Biochemist: A loop histidine, with aspartates close by on either side, marks this site on tRNA 2-thiouridine synthesizing protein B from Glaciecola.

The target sequence is MLIVFLGSEYQSIPSILPKVEIDKPHAVIIAQHGVYQLNNILQELDDRHDIVIHALKRDLQAAGLLANFAEHDRVNIIDFEEFVRLSTQHSPCITLQ

The starting antibody Fv is VH: QVQLKQSDAELVKPGASVKISCKASGYTSTNPYIHWVKQKPEQGLDWIGYINLKKGKTKYNEKFKDKVTLTADKSSSTASMHLNSLTSEDSAVYFCKRDGVKYDYWGQGTTLTVSS VL: DILMTQSHKFMSTSVGDRVSITCKASQDVEFWLAWYQQKPGRSPKVLIYSTTLRSTGVPDRFTGSGSGTDFTLTISNVQSEDLTDYFCQQQYDYPHTFGVGTKLELK

The predicted pose of the binder on its target:
Amino acid sequence: MLIVFLGSEYQSIPSILPKVEIDKPHAVIIAQHGVYQLNNILQELDDRHDIVIHALKRDLQAAGLLANFAEHDRVNIIDFEEFVRLSTQHSPCITLQ
Amino acid sequence: QVQLKQSDAELVKPGASVKISCKASGYTSTNPYIHWVKQKPEQGLDWIGYINLKKGKTKYNEKFKDKVTLTADKSSSTASMHLNSLTSEDSAVYFCKRDGVKYDYWGQGTTLTVSS
Amino acid sequence: DILMTQSHKFMSTSVGDRVSITCKASQDVEFWLAWYQQKPGRSPKVLIYSTTLRSTGVPDRFTGSGSGTDFTLTISNVQSEDLTDYFCQQQYDYPHTFGVGTKLELK
Repeated sequence: MLIVFLGSEYQSIPSILPKVEIDKPHAVIIAQHGVYQLNNILQELDDRHDIVIHALKRDLQAAGLLANFAEHDRVNIIDFEEFVRLSTQHSPCITLQ
Repeated sequence: QVQLKQSDAELVKPGASVKISCKASGYTSTNPYIHWVKQKPEQGLDWIGYINLKKGKTKYNEKFKDKVTLTADKSSSTASMHLNSLTSEDSAVYFCKRDGVKYDYWGQGTTLTVSS
Repeated sequence: DILMTQSHKFMSTSVGDRVSITCKASQDVEFWLAWYQQKPGRSPKVLIYSTTLRSTGVPDRFTGSGSGTDFTLTISNVQSEDLTDYFCQQQYDYPHTFGVGTKLELK
């Protein structure tokens, strides 16, 4: 499952995702205002290594946060082309505001 | 830098047990999962299972569940794999690895030889 | 268990060529596929994860493509150091199974 997190309002990711241990991987793309919540998301998902975390480079740059996450070993910094590929290769894809 | 250092090569007799260790050093990552992989030249790579170093949770490939026991020591950041009732089919190189989404980290491998 | 099939155990190529290594899953693994390179006597090294994403430090001559059941690793402008073994692994469902590998050799 792919989750696109736009972060127009703060939401706890664990409250949206099942808390049960998952045998299947999931992906989250952090974009738009969601980049301001990335540290909180990483804390809340500390034990959820079944969840792969991507963040859109253009939105990190626009927020002045790119350097903060450039070397983080859990955050994949992706460009828009990679975002489009991920979004078209997953089903279902769910967008969270 | 993150490094995974495995214990030295082992030569053991059939029917014995062995412990292969994997120590993480330089580790600041949030990912506590250590995976184990078996490699035989003619049979490729087999995923054995994982252990969560923080919580002690394990998952096993059904193929190995009666052969392998995974343990962890959080204080020393060491994962261990115990193999029992050894046979020649257990002769292989065993790797520990830690998943990184941007990086992966593999131990150097531990060669196990089971010989009479 | 999900069977991962690499149809060619050996492939011959020349330095400077373009080569494509294929991997087929016995069921849909979405995009949860990794490619590894392994040199003799060494541990595997991840090249590609999530089908298309290059690991840090991997040259852009390595590209991944595909989805679902059919996956390809493409090496453009093959270098001499690329003449080694390549494995796919699905990470969709446990056990995370590997292909048997493809050895890339000098023609």

Structural biologist: That is His49. Numbering is sequential along each chain; antibody residues are labelled heavy or light, and all others are the target's. Every structure and binding effect here is a plausible computed guess, not a measurement. The best design so far is the template for each mutant.

Biochemist: What about heavy T30V+K59P+Y103I? Heavy Thr30 grazes Asp46 and Arg74, heavy Lys59 pairs with Asp23, and heavy Tyr103 contacts Glu71 and Asp73.

Structural biologist: Expect a much weaker binder, with no reliable placement. Losing polar groups at an acidic surface may hurt, but no single mutation can be blamed.

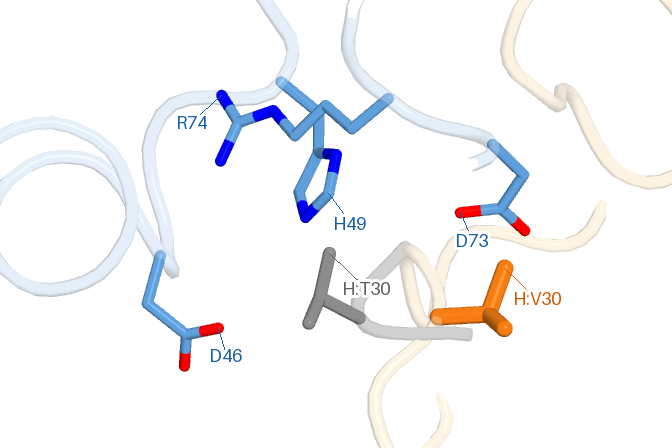
Heavy T30V, overlaid on the template's pose, near Asp46, His49, Asp73 and Arg74, with the old side chain gray, the new orange and target residues blue. Here and below, any dashes link polar atoms that lie close in one sampled model; a bond that most other predictions lack is treated as absent in the text.

Biochemist: And heavy K55T + light W32R? The lysine pairs with Asp47; the tryptophan lies against Pro25, His26, Ala27, Val52 and His90.

Structural biologist: This mutant is also expected to bind far more weakly, and its position is uncertain. Threonine cannot form the salt bridge, and arginine probably suits that partly nonpolar patch poorly.

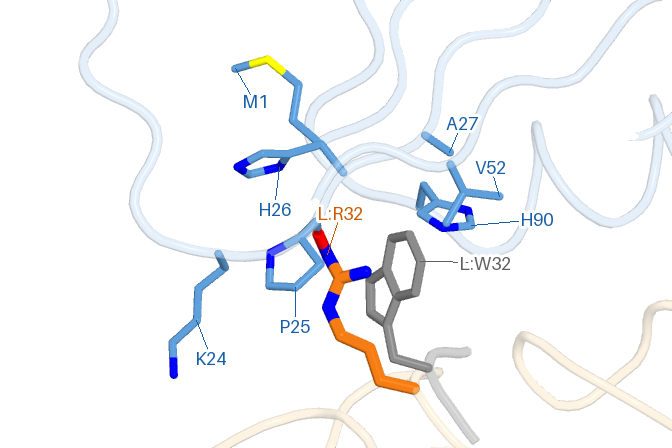
Light W32R near Pro25, His26, Ala27, Val52 and His90.

Biochemist: Light D93E lengthens an acid that forms a salt bridge with Lys24. What happens?

Structural biologist: It is expected to be a stronger binder and becomes the template. The bridge remains, light Ser50 gains hydrogen bonding to Gln89, and some heavy-chain contacts go. Perhaps the extra reach lets the antibody settle differently.

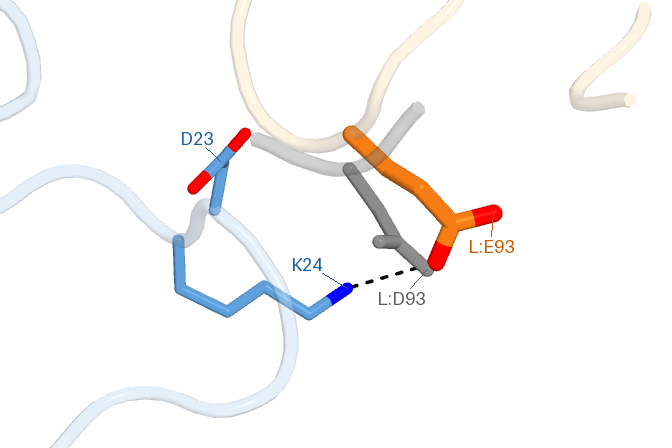
Light D93E near Asp23 and Lys24.

Biochemist: Then heavy Y27S+Y50M + light L53K? Heavy Tyr27 has no lasting contact, heavy Tyr50 hydrogen-bonds to His49, and light Leu53 touches Glu82 and Leu86.

Structural biologist: A much weaker binder is predicted, without a dependable pose. Lysine may be unwelcome beside Leu86, or losing the tyrosines may unsettle the loops.

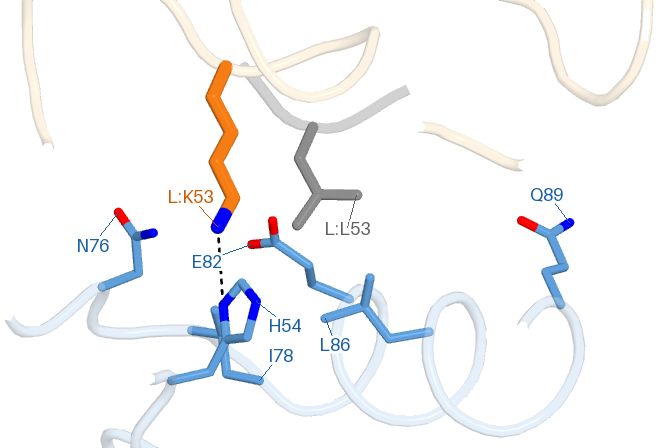
Light L53K near Ile78, Glu82, Leu86 and Gln89.

Biochemist: How about heavy T30S+D104E + light Q91M? Heavy Thr30 now touches His72 and hydrogen-bonds to Asp73, heavy Asp104 stands clear, and light Gln91 brushes Pro25.

Structural biologist: That one is expected to be weaker. Serine makes only glancing contact, the other replacements add nothing, and hydrogen bonds to Gln89 disappear, which may explain it.

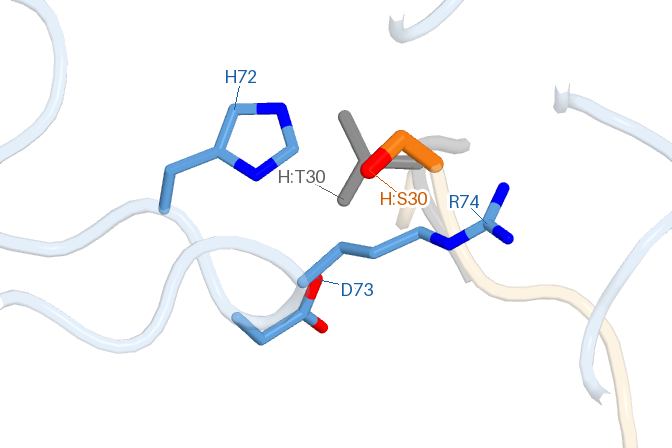
Heavy T30S near His72, Asp73 and Arg74.

Biochemist: Heavy Y27R+R98G + light L53V? The tyrosine is out of contact, the arginine pairs with Asp73, and the leucine meets Glu82 and Leu86.

Structural biologist: The prediction is a weaker binder. Valine keeps the leucine's partners and heavy Arg27 finds none, so the lost Asp73 salt bridge is the likeliest cause.

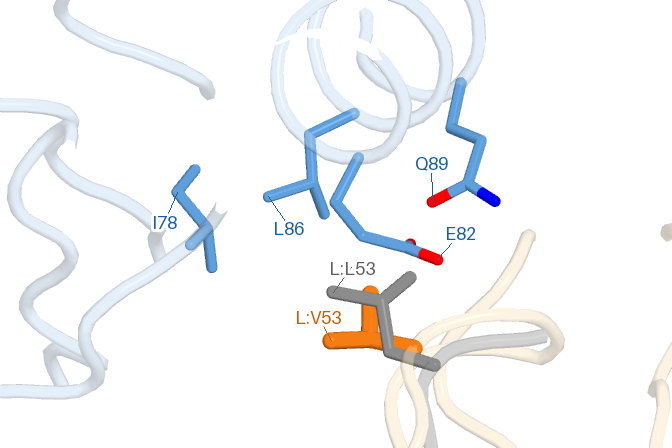
Light L53V near Ile78, Glu82, Leu86 and Gln89.

Biochemist: What of heavy G100L+V101P + light F31D? The glycine has no steady partner, the valine skims Val52 and Asn76, and the phenylalanine rests against Gln89.

Structural biologist: Expect a stronger binder; all these mutations enter the template. The pose moves, heavy Leu100 reaches Asp73, and heavy Pro101 stays clear. Light Asp31 pairs with Arg85 and hydrogen-bonds to His90. Added bulk and complementary charge may both contribute.

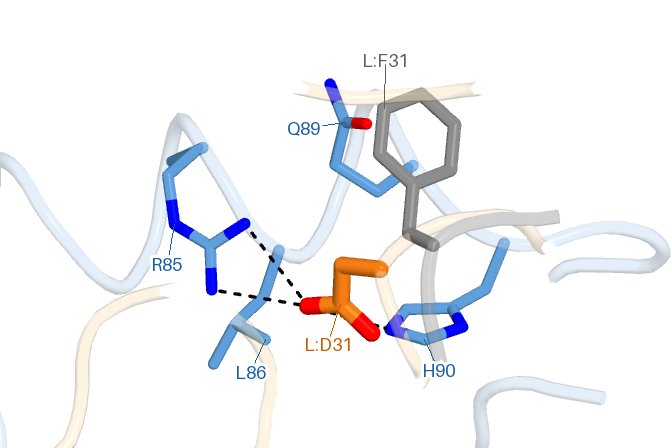
Light F31D near Arg85, Leu86, Gln89 and His90.

Biochemist: Heavy P32Y + light D31L replaces a proline with no steady contact and that aspartate on Arg85 and His90. How does it fare?

Structural biologist: It is expected to be stronger again, and is the new template. Light Leu31 nestles against Arg85, Leu86, Gln89 and His90, so nonpolar fit may outweigh an exposed salt bridge. Heavy Tyr32 only brushes His49, but its neighbours gain contacts with Asp46 and Asp47, so it may share the credit.

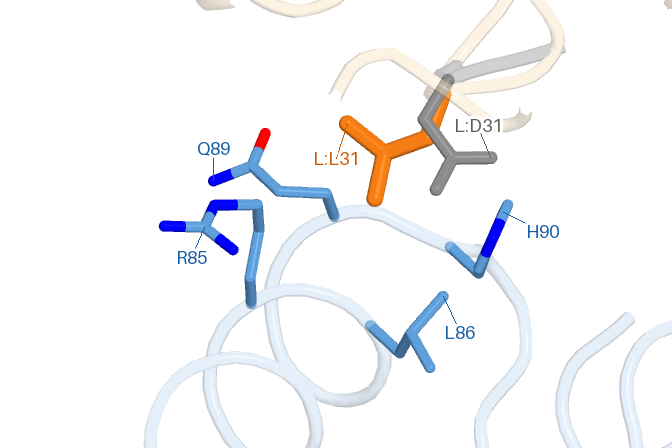
Light D31L near Arg85, Leu86, Gln89 and His90.

Biochemist: Heavy Y103D + light Y49W? The heavy tyrosine lies against Glu71 and Asp73; the light one hydrogen-bonds to Asn76.

Structural biologist: A weaker binder is expected. Tryptophan spreads across Val52, His54 and Asn76 but loses the hydrogen bond. The aspartate disengages, plausibly repelled by the target's acids, and heavy Arg98 loses Asp73.

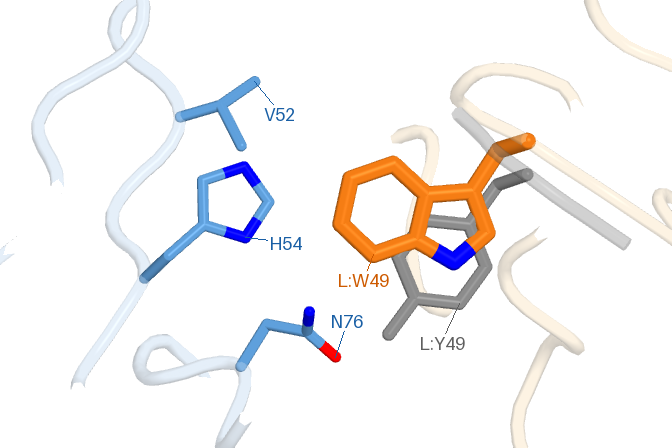
Light Y49W near Val52, His54 and Asn76.

Biochemist: And heavy L100V+K102S? The leucine now touches His49, Asp73 and Arg74; the lysine hydrogen-bonds to the backbone of Ala70, His72 and Val75.

Structural biologist: Predicted binding is much weaker. The antibody shifts, valine retains only Asp73, and serine turns to Asn76. Both seem too short for the original roles.

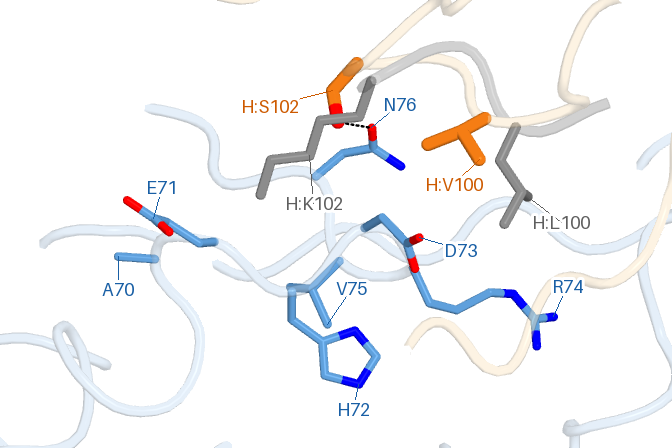
Heavy L100V+K102S near the target's Ala70 to Asn76.

Biochemist: What about heavy L100S + light L31F? These replace the leucines on His49, Asp73 and Arg74, and on Arg85, Leu86, Gln89 and His90.

Structural biologist: It too is expected to be a far weaker binder. Serine scarcely reaches Asp73, and phenylalanine keeps only Leu86 and His90. The first is probably too small, the second awkwardly shaped.

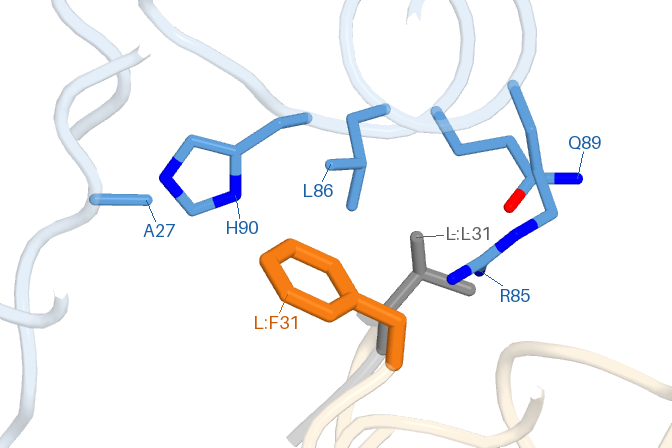
Light L31F near Arg85, Leu86, Gln89 and His90.

Biochemist: Heavy N31H+Y33W+L100N? The asparagine hydrogen-bonds to Asp46, the tyrosine to Asp47's backbone while touching His49, and the leucine spans His49, Asp73 and Arg74.

Structural biologist: Expect a weaker binder. Histidine trades Asp46 for His49, tryptophan keeps only the backbone bond, and heavy Asn100 just grazes Asp73. The grip on both acidic loops appears to loosen.

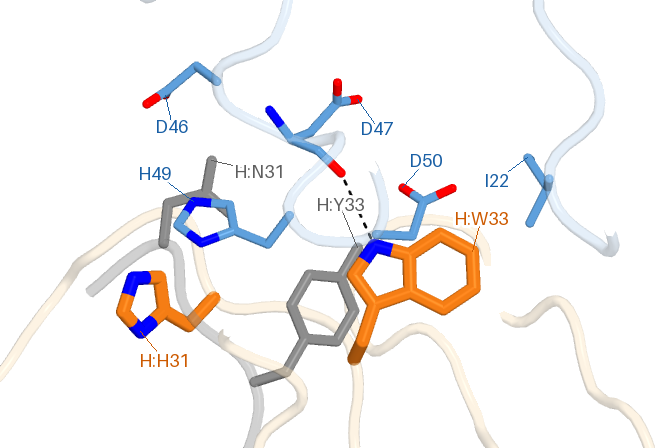
Heavy N31H+Y33W near Asp46, Asp47, His49 and Asp50.

Biochemist: And light L31S+L53S? The first leucine covers Arg85, Leu86, Gln89 and His90; the second touches Glu82.

Structural biologist: This mutant is expected to be weaker. Light Ser31 touches Gln89 and hydrogen-bonds to His90, while light Ser53 loses contact. Small polar groups probably leave that helix poorly covered.

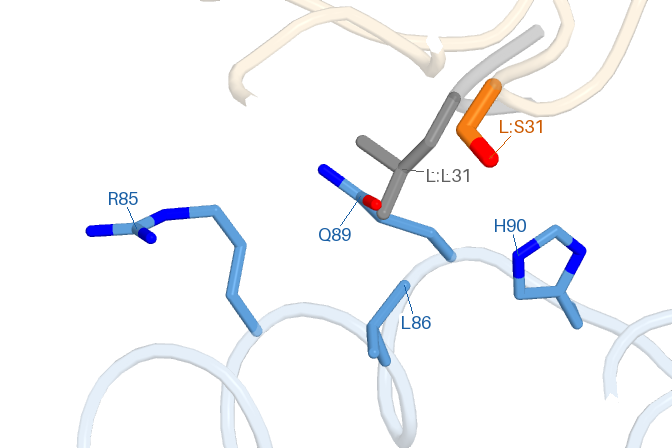
Light L31S near Arg85, Leu86, Gln89 and His90.

Biochemist: Heavy Y33D + light L31F? The tyrosine engages Asp47 and His49, and the leucine is again the one on Arg85, Leu86, Gln89 and His90.

Structural biologist: The expectation is a much weaker binder. Aspartate keeps His49 but loses the backbone bond, and may be repelled by nearby acids. Phenylalanine again covers less, just Gln89 and His90.

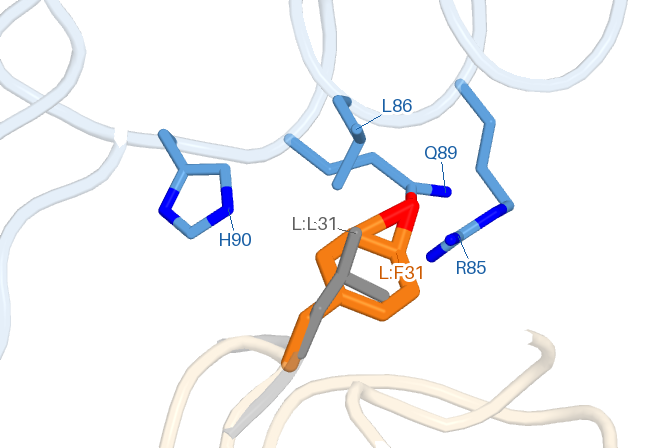
Light L31F near Arg85, Leu86, Gln89 and His90.

Biochemist: How does heavy K55R+L100I do? The lysine pairs with Asp47; the leucine meets His49, Asp73 and Arg74.

Structural biologist: It is expected to bind about as well, so the template stays. Arginine preserves the salt bridge and isoleucine keeps His49 and Asp73, suggesting that similar charge and bulk suffice.

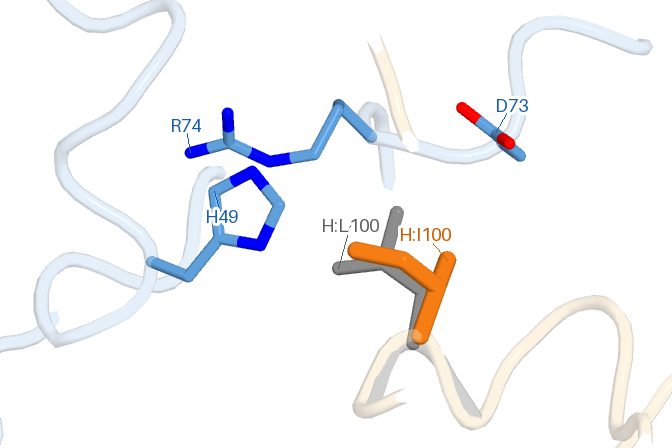
Heavy L100I near His49, Asp73 and Arg74.

Biochemist: And heavy Y103K alone, replacing the ring against Glu71 and Asp73?

Structural biologist: Predicted binding is essentially unchanged, and the template holds. Lysine forms salt bridges with both acids, perhaps only offsetting the lost ring and the cost of shedding water.

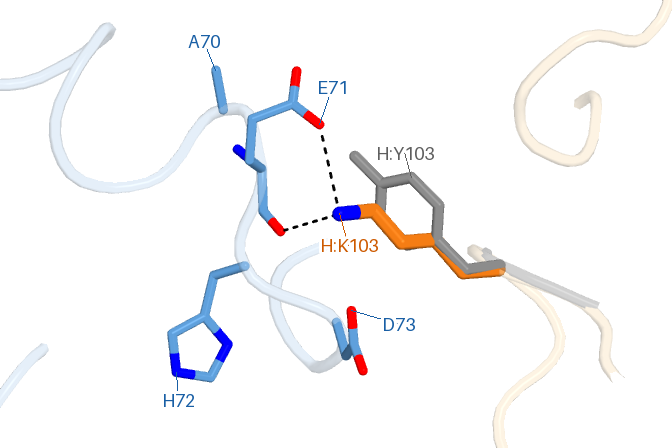
Heavy Y103K near Ala70, Glu71, His72 and Asp73.

Biochemist: Heavy Y50F+L100F? The tyrosine now hydrogen-bonds to Asp23, and the leucine touches His49, Asp73 and Arg74.

Structural biologist: A comparable binder is expected, leaving the template in place. Heavy Phe50 loses contact, while heavy Phe100 retains His49 and Arg74. The hydroxyl seems dispensable, and another large nonpolar side chain apparently fits.

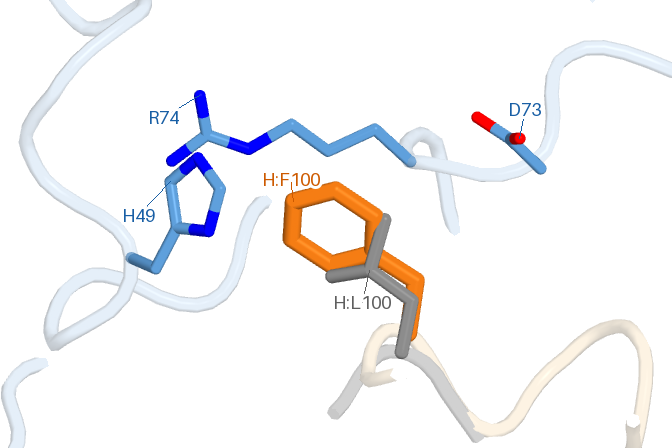
Heavy L100F near His49, Asp73 and Arg74.

Biochemist: Which design is best overall?

Structural biologist: The one carrying heavy P32Y+G100L+V101P + light F31L+D93E. It is expected to be a much stronger binder than the start, with a confidently modelled interface.

Its sequence is VH: QVQLKQSDAELVKPGASVKISCKASGYTSTNYYIHWVKQKPEQGLDWIGYINLKKGKTKYNEKFKDKVTLTADKSSSTASMHLNSLTSEDSAVYFCKRDLPKYDYWGQGTTLTVSS VL: DILMTQSHKFMSTSVGDRVSITCKASQDVELWLAWYQQKPGRSPKVLIYSTTLRSTGVPDRFTGSGSGTDFTLTISNVQSEDLTDYFCQQQYEYPHTFGVGTKLELK

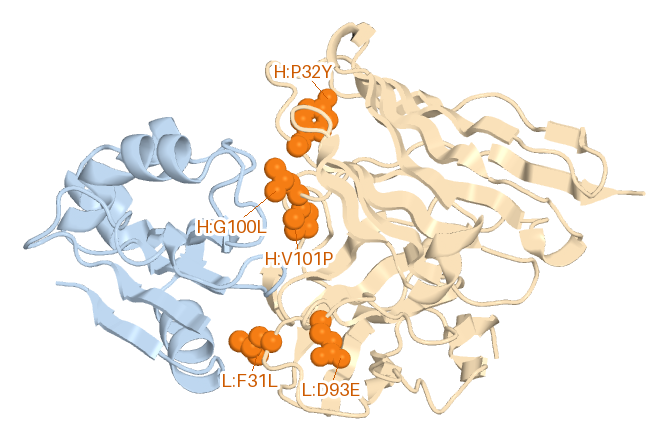
The final complex, with the target pale blue, the binder pale orange and side chains that differ from the start as orange spheres.

Biochemist: So what does this target want?

Structural biologist: The predictions favor positive and hydrogen-bonding groups facing its acidic loops: heavy Lys54, Lys55, Lys57 and Lys59 at Asp46, Asp47 and Asp23, with heavy Asn31 and Tyr33 alongside. Heavy Arg98 pairs with Asp73, heavy Lys102 reaches the adjacent backbone, and heavy position 103 takes tyrosine or lysine.

They also favor a large nonpolar residue at heavy 100 against His49, leucine at light 31 against Arg85, Leu86, Gln89 and His90, and light Trp32 over Pro25 and Val52. Light Glu93 is preferred to aspartate, though its Lys24 bridge does not persist in the final model.

They disfavor acids at heavy 33 or 103, small residues at heavy 100, phenylalanine or serine at light 31, and removing the charges facing Asp47 and Asp73. Most mutations come in combination, so these individual preferences remain inferences.